The surface covered by this binder was a largely hydrophobic helical patch, bordered by charged residues, on an HPr family phosphocarrier protein from Atopobiaceae. The binder was a helical minibinder of 67 residues. Nothing was measured in a lab: every structure and outcome here was a computed prediction.

Target sequence: MAEKSFQYMVTDAAGLHARPASDLSKFAKSLGSKVTLVKGDKRVDAKSVLMIMAAGVSQGNTVTFEVSGDDAEREAAELEEFCKQNL

Starting binder: MEEEEEERELRELVRKMKRAIRYLIANGFDAEELIEEIIEYFEEYYTRNAEEYKRELLRFIRRLARR

The two are predicted to dock like this:
């Protein structure tokens, strides 16, 4: 099982609330890999809109995405591009 | 004392979840999907208060989804 992670600084003025959180969770659900959002000591399922919003990510915060699965390297790259375009 | 801190942290998480749920339902997000997420989250927790908080959140979602 492959694993790949990357860091991203959230630039959306809403942070990861409301629309950005919904968009992120839907994109993550399209991936076959397990996707974990890490902020500080909190690790939440990035496929869960509730957990993304509960993590409390604000504009300017840096988070880590951990992608685990057979296609983790490709899917982590796709997720990173998604973040750059939408978050 | 450590048990008290863990309960305080769980209560804080539940408050954050309720705020998020209220917002999402107000904006048309599917209540059944939120119910499934809550059930999945609490699957791995069997602390004394976790079952009560799970039920509270599910009841909250259902109340908000009603007319």

Each mutation was made in the binder, always on the best design so far, the parent sequence.

## Mutant 1: L24F

We begin in the binder's first helix, where L24 rested against target V49, L50 and M53. The L24F mutant was predicted to bind more weakly than the parent sequence. It could not be placed reliably on the target, perhaps because a rigid ring was too bulky for a spot that suited leucine.

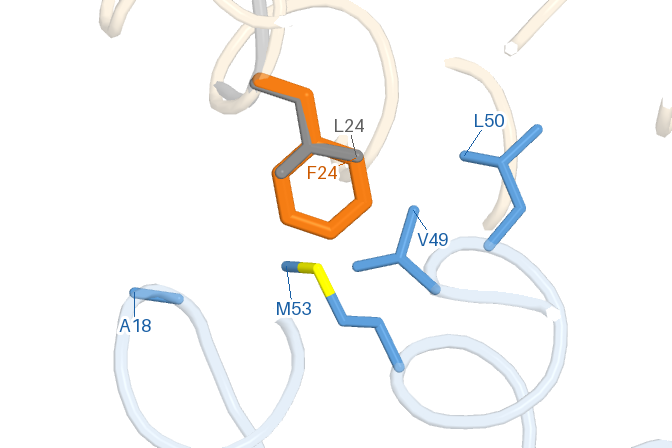
L24F overlaid on the parent's pose, with the old side chain gray, the new one orange, and target A18, V49, L50 and M53 blue. In every panel, a dashed line is a polar contact in that particular model; only those that persist from model to model count as bonds in the text.

## Mutant 2: E33Q

In the second helix, E33 formed a salt bridge with target K29. E33Q left predicted binding about as it was. Glutamine made a hydrogen bond to the same lysine, which may have compensated for the lost charge. The parent sequence was kept.

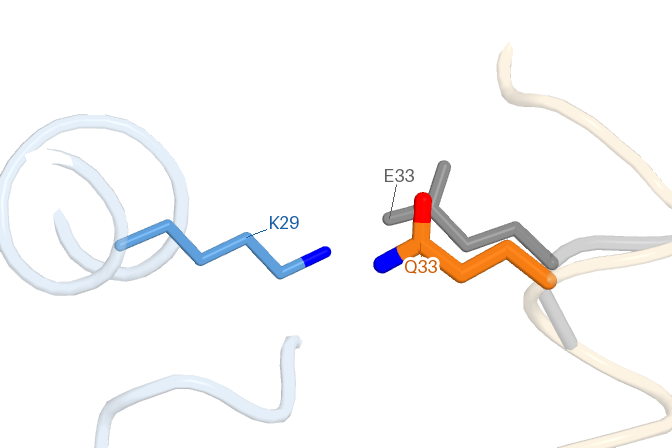
E33Q beside target K29.

## Mutant 3: Y41F

Y41F removed the hydroxyl from a second-helix ring lying against target M51. Predicted affinity roughly matched that of the parent sequence, which stayed. The mutant's pose was uncertain, so this only hinted that the hydroxyl was dispensable.

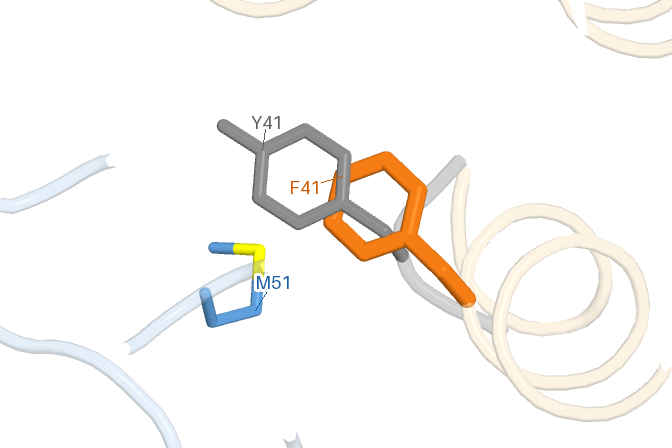
Y41F beside target M51.

## Mutant 4: N27L+E40D

First-helix N27 had no consistent target partner, while second-helix E40 sat near another negative charge, target D45. With N27L+E40D, the target was expected to be held far more tightly, and this became the parent sequence.

Neither new residue made steady contact, but binder Y45 now met target R43 and V44, and binder Y23 met target M53, although the E33 salt bridge disappeared. The shorter aspartate may have eased repulsion, and leucine may have steadied its helix. Neither mutation was tested alone.

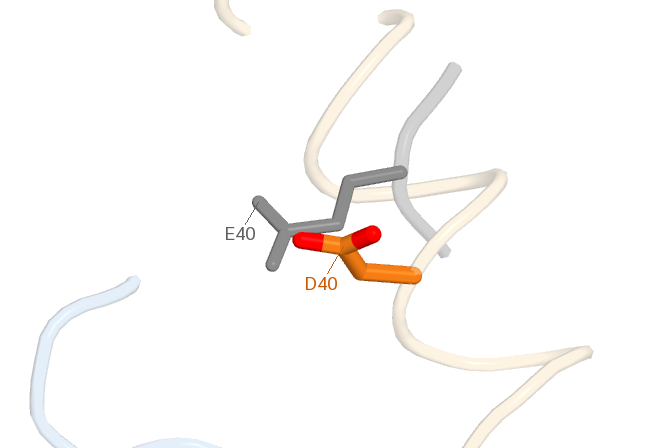
E40D, with no target residue near enough to draw.

## Mutant 5: E44D+Y45F

Further along the second helix, E44 grazed target K34, and Y45 lay across target strand residues R43, V44 and D45. According to the model, E44D+Y45F probably lowered affinity greatly. Neither replacement engaged the target steadily, and binder M17, Y23 and L24 each lost a contact. Losing the hydroxyl, shortening the acid, or both may have shifted the binder.

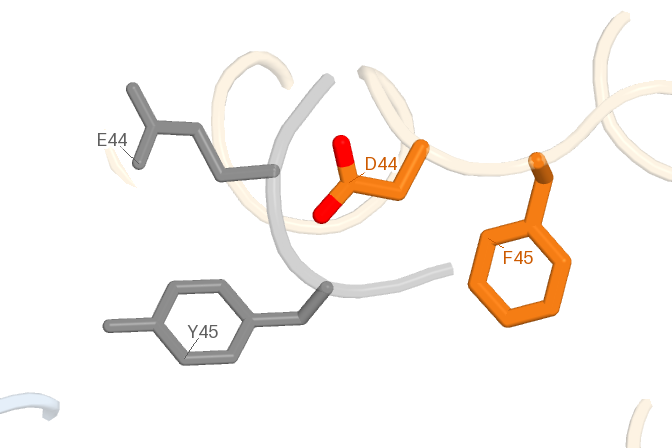
E44D+Y45F, with the old binder overlaid on the new pose and no target residue in drawing range.

## Mutant 6: K16A

K16, in the first helix, touched target A54 but also brought its positive charge near target K42. The K16A mutant was predicted to show weaker binding than the parent sequence. Alanine kept the A54 contact, while binder Y45 lost target D45. The long lysine side chain apparently offered something that outweighed any repulsion.

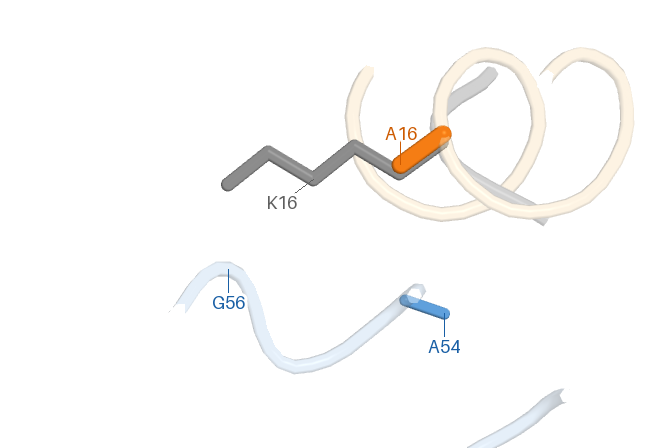
K16A with target A54 and G56.

## Mutant 7: M17E+Y45F

First-helix M17 leaned on target M51, and Y45 covered the target strand from R43 to D45. M17E+Y45F sharply weakened predicted binding. No dependable pose emerged. Burying a charge against methionine was a plausible cause, but Y45F had also appeared in an earlier large loss, so either could have contributed.

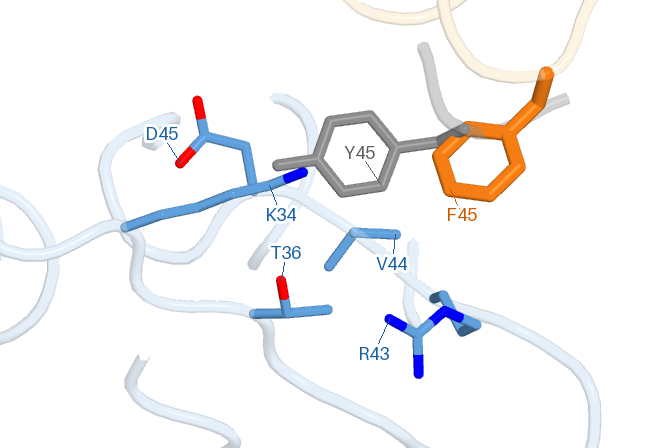
Y45F overlaid on the parent's pose, with target K34, T36, R43, V44 and D45.

## Mutant 8: R67Q

R67Q changed the binder's C-terminal residue, which had no regular contact with the target. Computed affinity decreased relative to the parent sequence. Glutamine found no partner either; binder E37 gained packing against target L50, and binder Y45 lost its hold on the target strand. The contacts did not explain this distant effect.

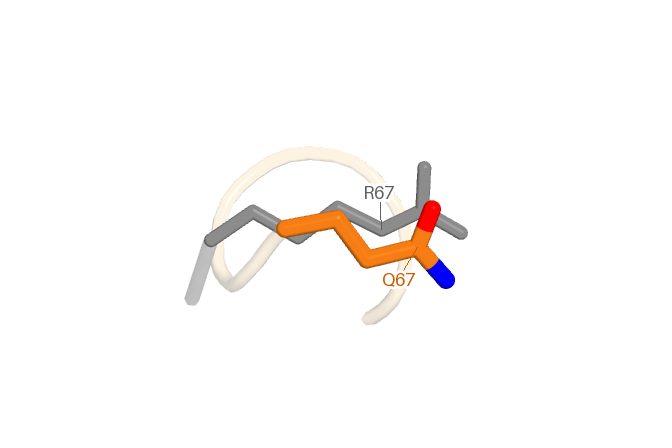
R67Q, with no target residue close enough to show.

## Mutant 9: E37Q

Second-helix E37 nestled against target S48, hydrogen bonding to it and to the backbone of target L50. With E37Q adopted, the target was predicted to be held more tightly, and the mutation joined the parent sequence. Glutamine preserved those contacts and added packing against L50. A neutral amide probably cost less to bury beside this hydrophobic patch than a carboxylate.

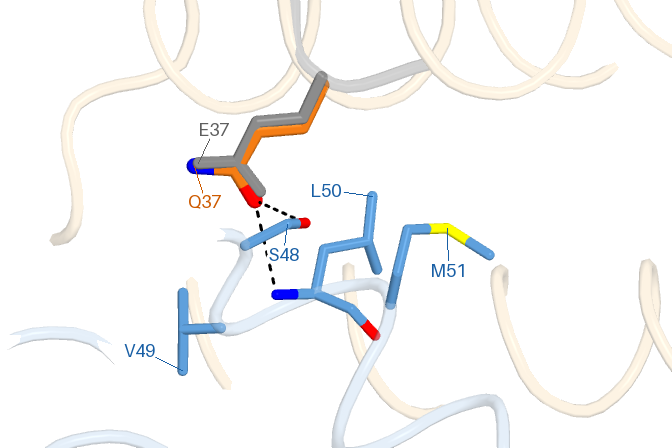
E37Q with target S48, V49, L50 and M51.

## Mutant 10: L34S

L34, in the second helix, only brushed target V49 and L50. In the model, L34S probably lowered affinity by a wide margin. The binder had no trustworthy placement. Leucine may have supported the packing between the binder's own helices, a job poorly suited to a small polar serine.

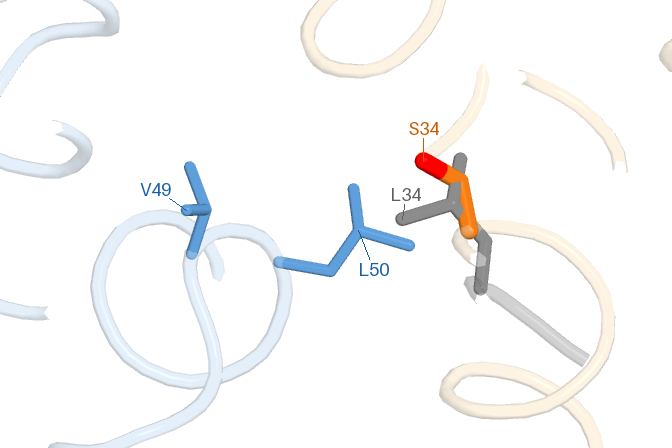
L34S near target V49 and L50.

## Mutant 11: L13M

Back in the first helix, L13 sat against target A54. The L13M mutant was expected to bind less strongly than the parent sequence. Methionine reached target K42 and M51 instead. Other contacts appeared, but binder I38 lost target L50, and binder Y45 lost target V44 and D45. The longer side chain may have nudged the second helix away.

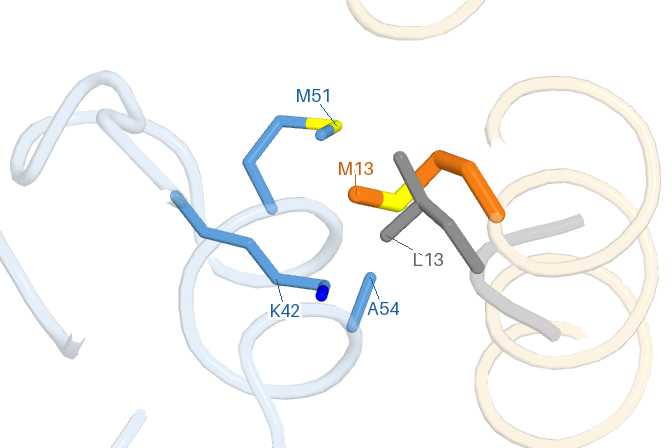
L13M with target K42, M51 and A54.

## Mutant 12: A50G

Binder A50 lay in a loop, without a steady target partner. A50G greatly weakened modelled binding. Glycine made no consistent contact either, but binder Y45 slipped off target V44 and D45, while binder M17 and F29 gained contacts. Extra flexibility might have loosened the nearby end of the second helix.

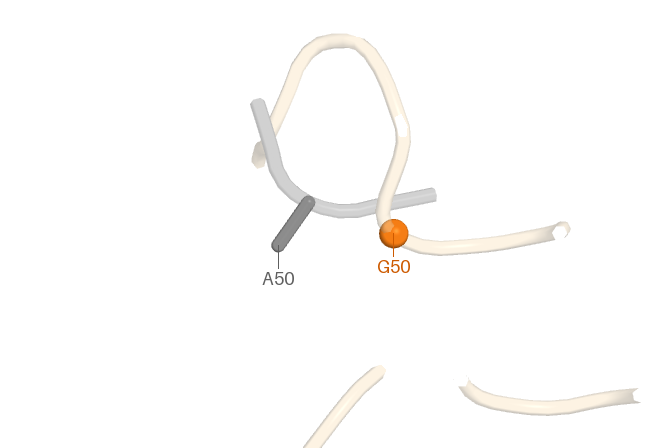
A50G, with no target residue within drawing distance.

## Mutant 13: K16A+R55E

K16A+R55E revisited the lysine beside target A54 and K42, and reversed the charge of third-helix R55, which had no steady target contact. Predicted affinity fell relative to the parent sequence. Alanine still touched A54, E55 found no partner, and binder Y45 lost target V44 and D45. This resembled K16A alone on an earlier parent, leaving the role of R55E unresolved.

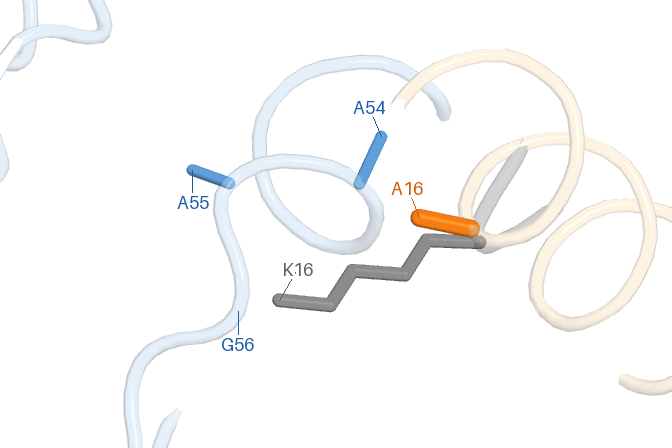
K16A with target A54, A55 and G56.

## Mutant 14: A20E

The small A20, in the first helix, fitted against target M53. Had A20E been adopted, the predicted hold on the target would have been far weaker. The model settled on no reliable arrangement, probably because a larger, charged side chain did not suit this close hydrophobic contact.

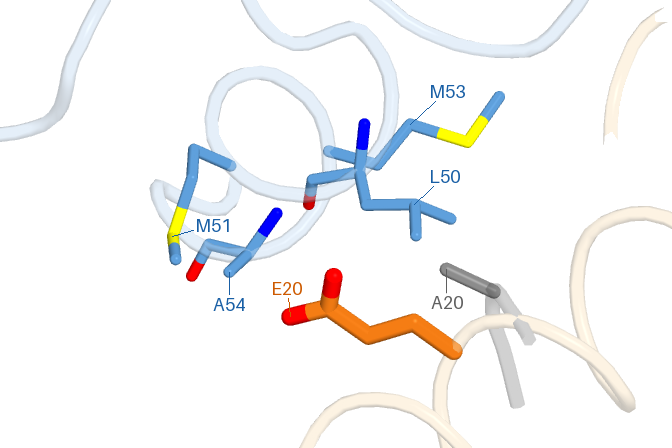
A20E with target L50, M51, M53 and A54.

## Mutant 15: E33W

In the current parent sequence, E33 again formed its salt bridge with target K29. Per the model, E33W probably reduced affinity severely. Its pose was unresolved. Since glutamine had been tolerated here earlier, tryptophan's bulk seemed a likelier cause than the missing charge.

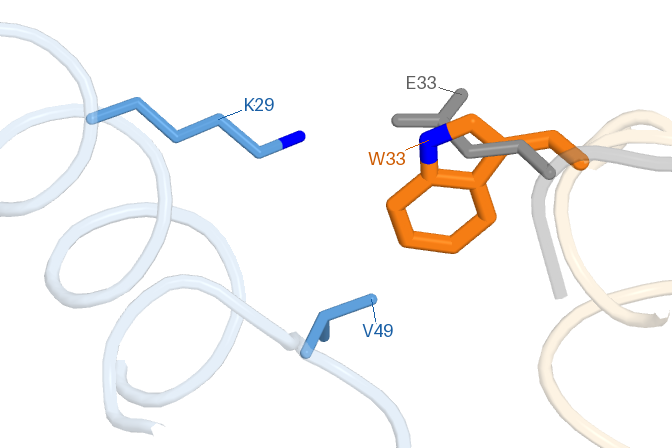
E33W with target K29 and V49.

## Mutant 16: Y23T

First-helix Y23 rested on target A18. The Y23T mutant was predicted to bind more strongly, and it became the parent sequence. Threonine contacted target M53 instead, joining binder A20 and L24 around that methionine. A compact side chain may have fitted this edge more comfortably than a large ring.

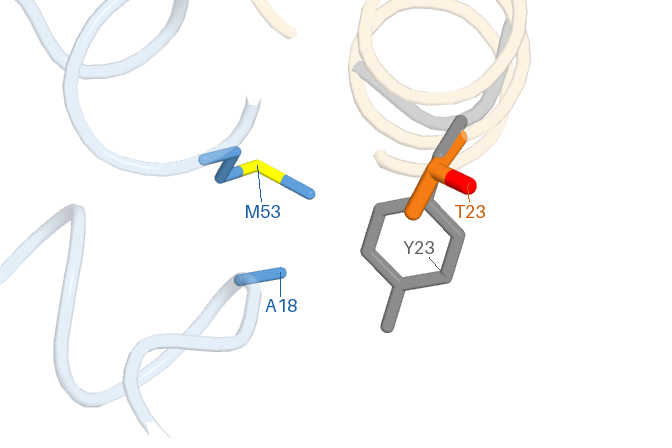
Y23T with target A18 and M53.

## Mutant 17: L34Y

L34Y put a ring where leucine had only skimmed target V49 and L50. The mutation weakened predicted binding substantially. Tyrosine pressed against both residues, but binder L24 lost target L50, binder F29 lost target V49, and binder Q37 lost its hydrogen bond to the V49 backbone. The ring probably crowded its neighbours. Together with L34S, this suggested a need for a medium-sized hydrophobic residue.

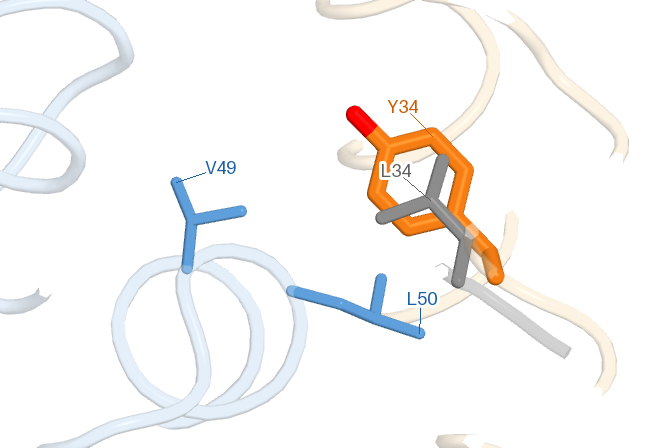
L34Y against target V49 and L50.

## The resulting design

The best design carried Y23T+N27L+E37Q+E40D. It was predicted to bind far better than the starting binder, with a confidently modelled interface.

Final binder: MEEEEEERELRELVRKMKRAIRTLIALGFDAEELIEQIIDYFEEYYTRNAEEYKRELLRFIRRLARR

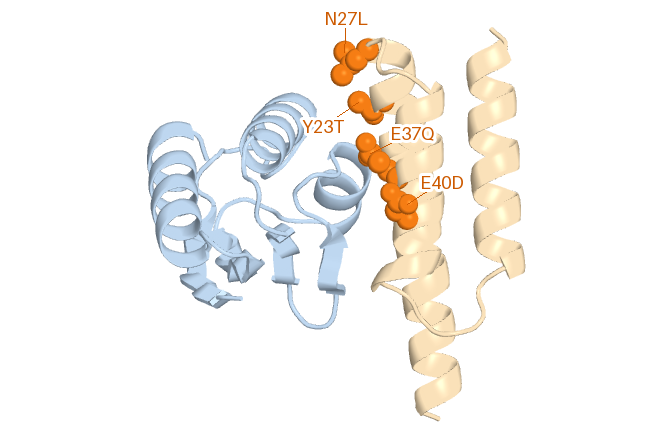
The whole final complex, with the target pale blue, the binder pale orange, and side chains that differ from the start as orange spheres.

So what did this target want? The predictions favored hydrophobic cover over target V49, L50, M51, M53 and A54, supplied by binder L13, M17, A20, I21, L24, F29, I38 and Y41. Size appeared to matter: the preferred binder residues were alanine at 20, compact threonine at 23, and leucine at 13, 24 and 34.

Around that centre, they favored a neutral amide at binder position 37, hydrogen bonding to target S48 and the adjoining backbone. They also favored keeping binder K16, pairing L27 with D40, and seating Y45 on target R43, V44 and D45, contacts that faded in several mutants with weaker predicted binding.

The predictions argued against adding charge to the hydrophobic patch, introducing large rings at binder positions 24, 33 or 34, and assuming that residues away from the interface, such as binder A50 and R67, were free to change.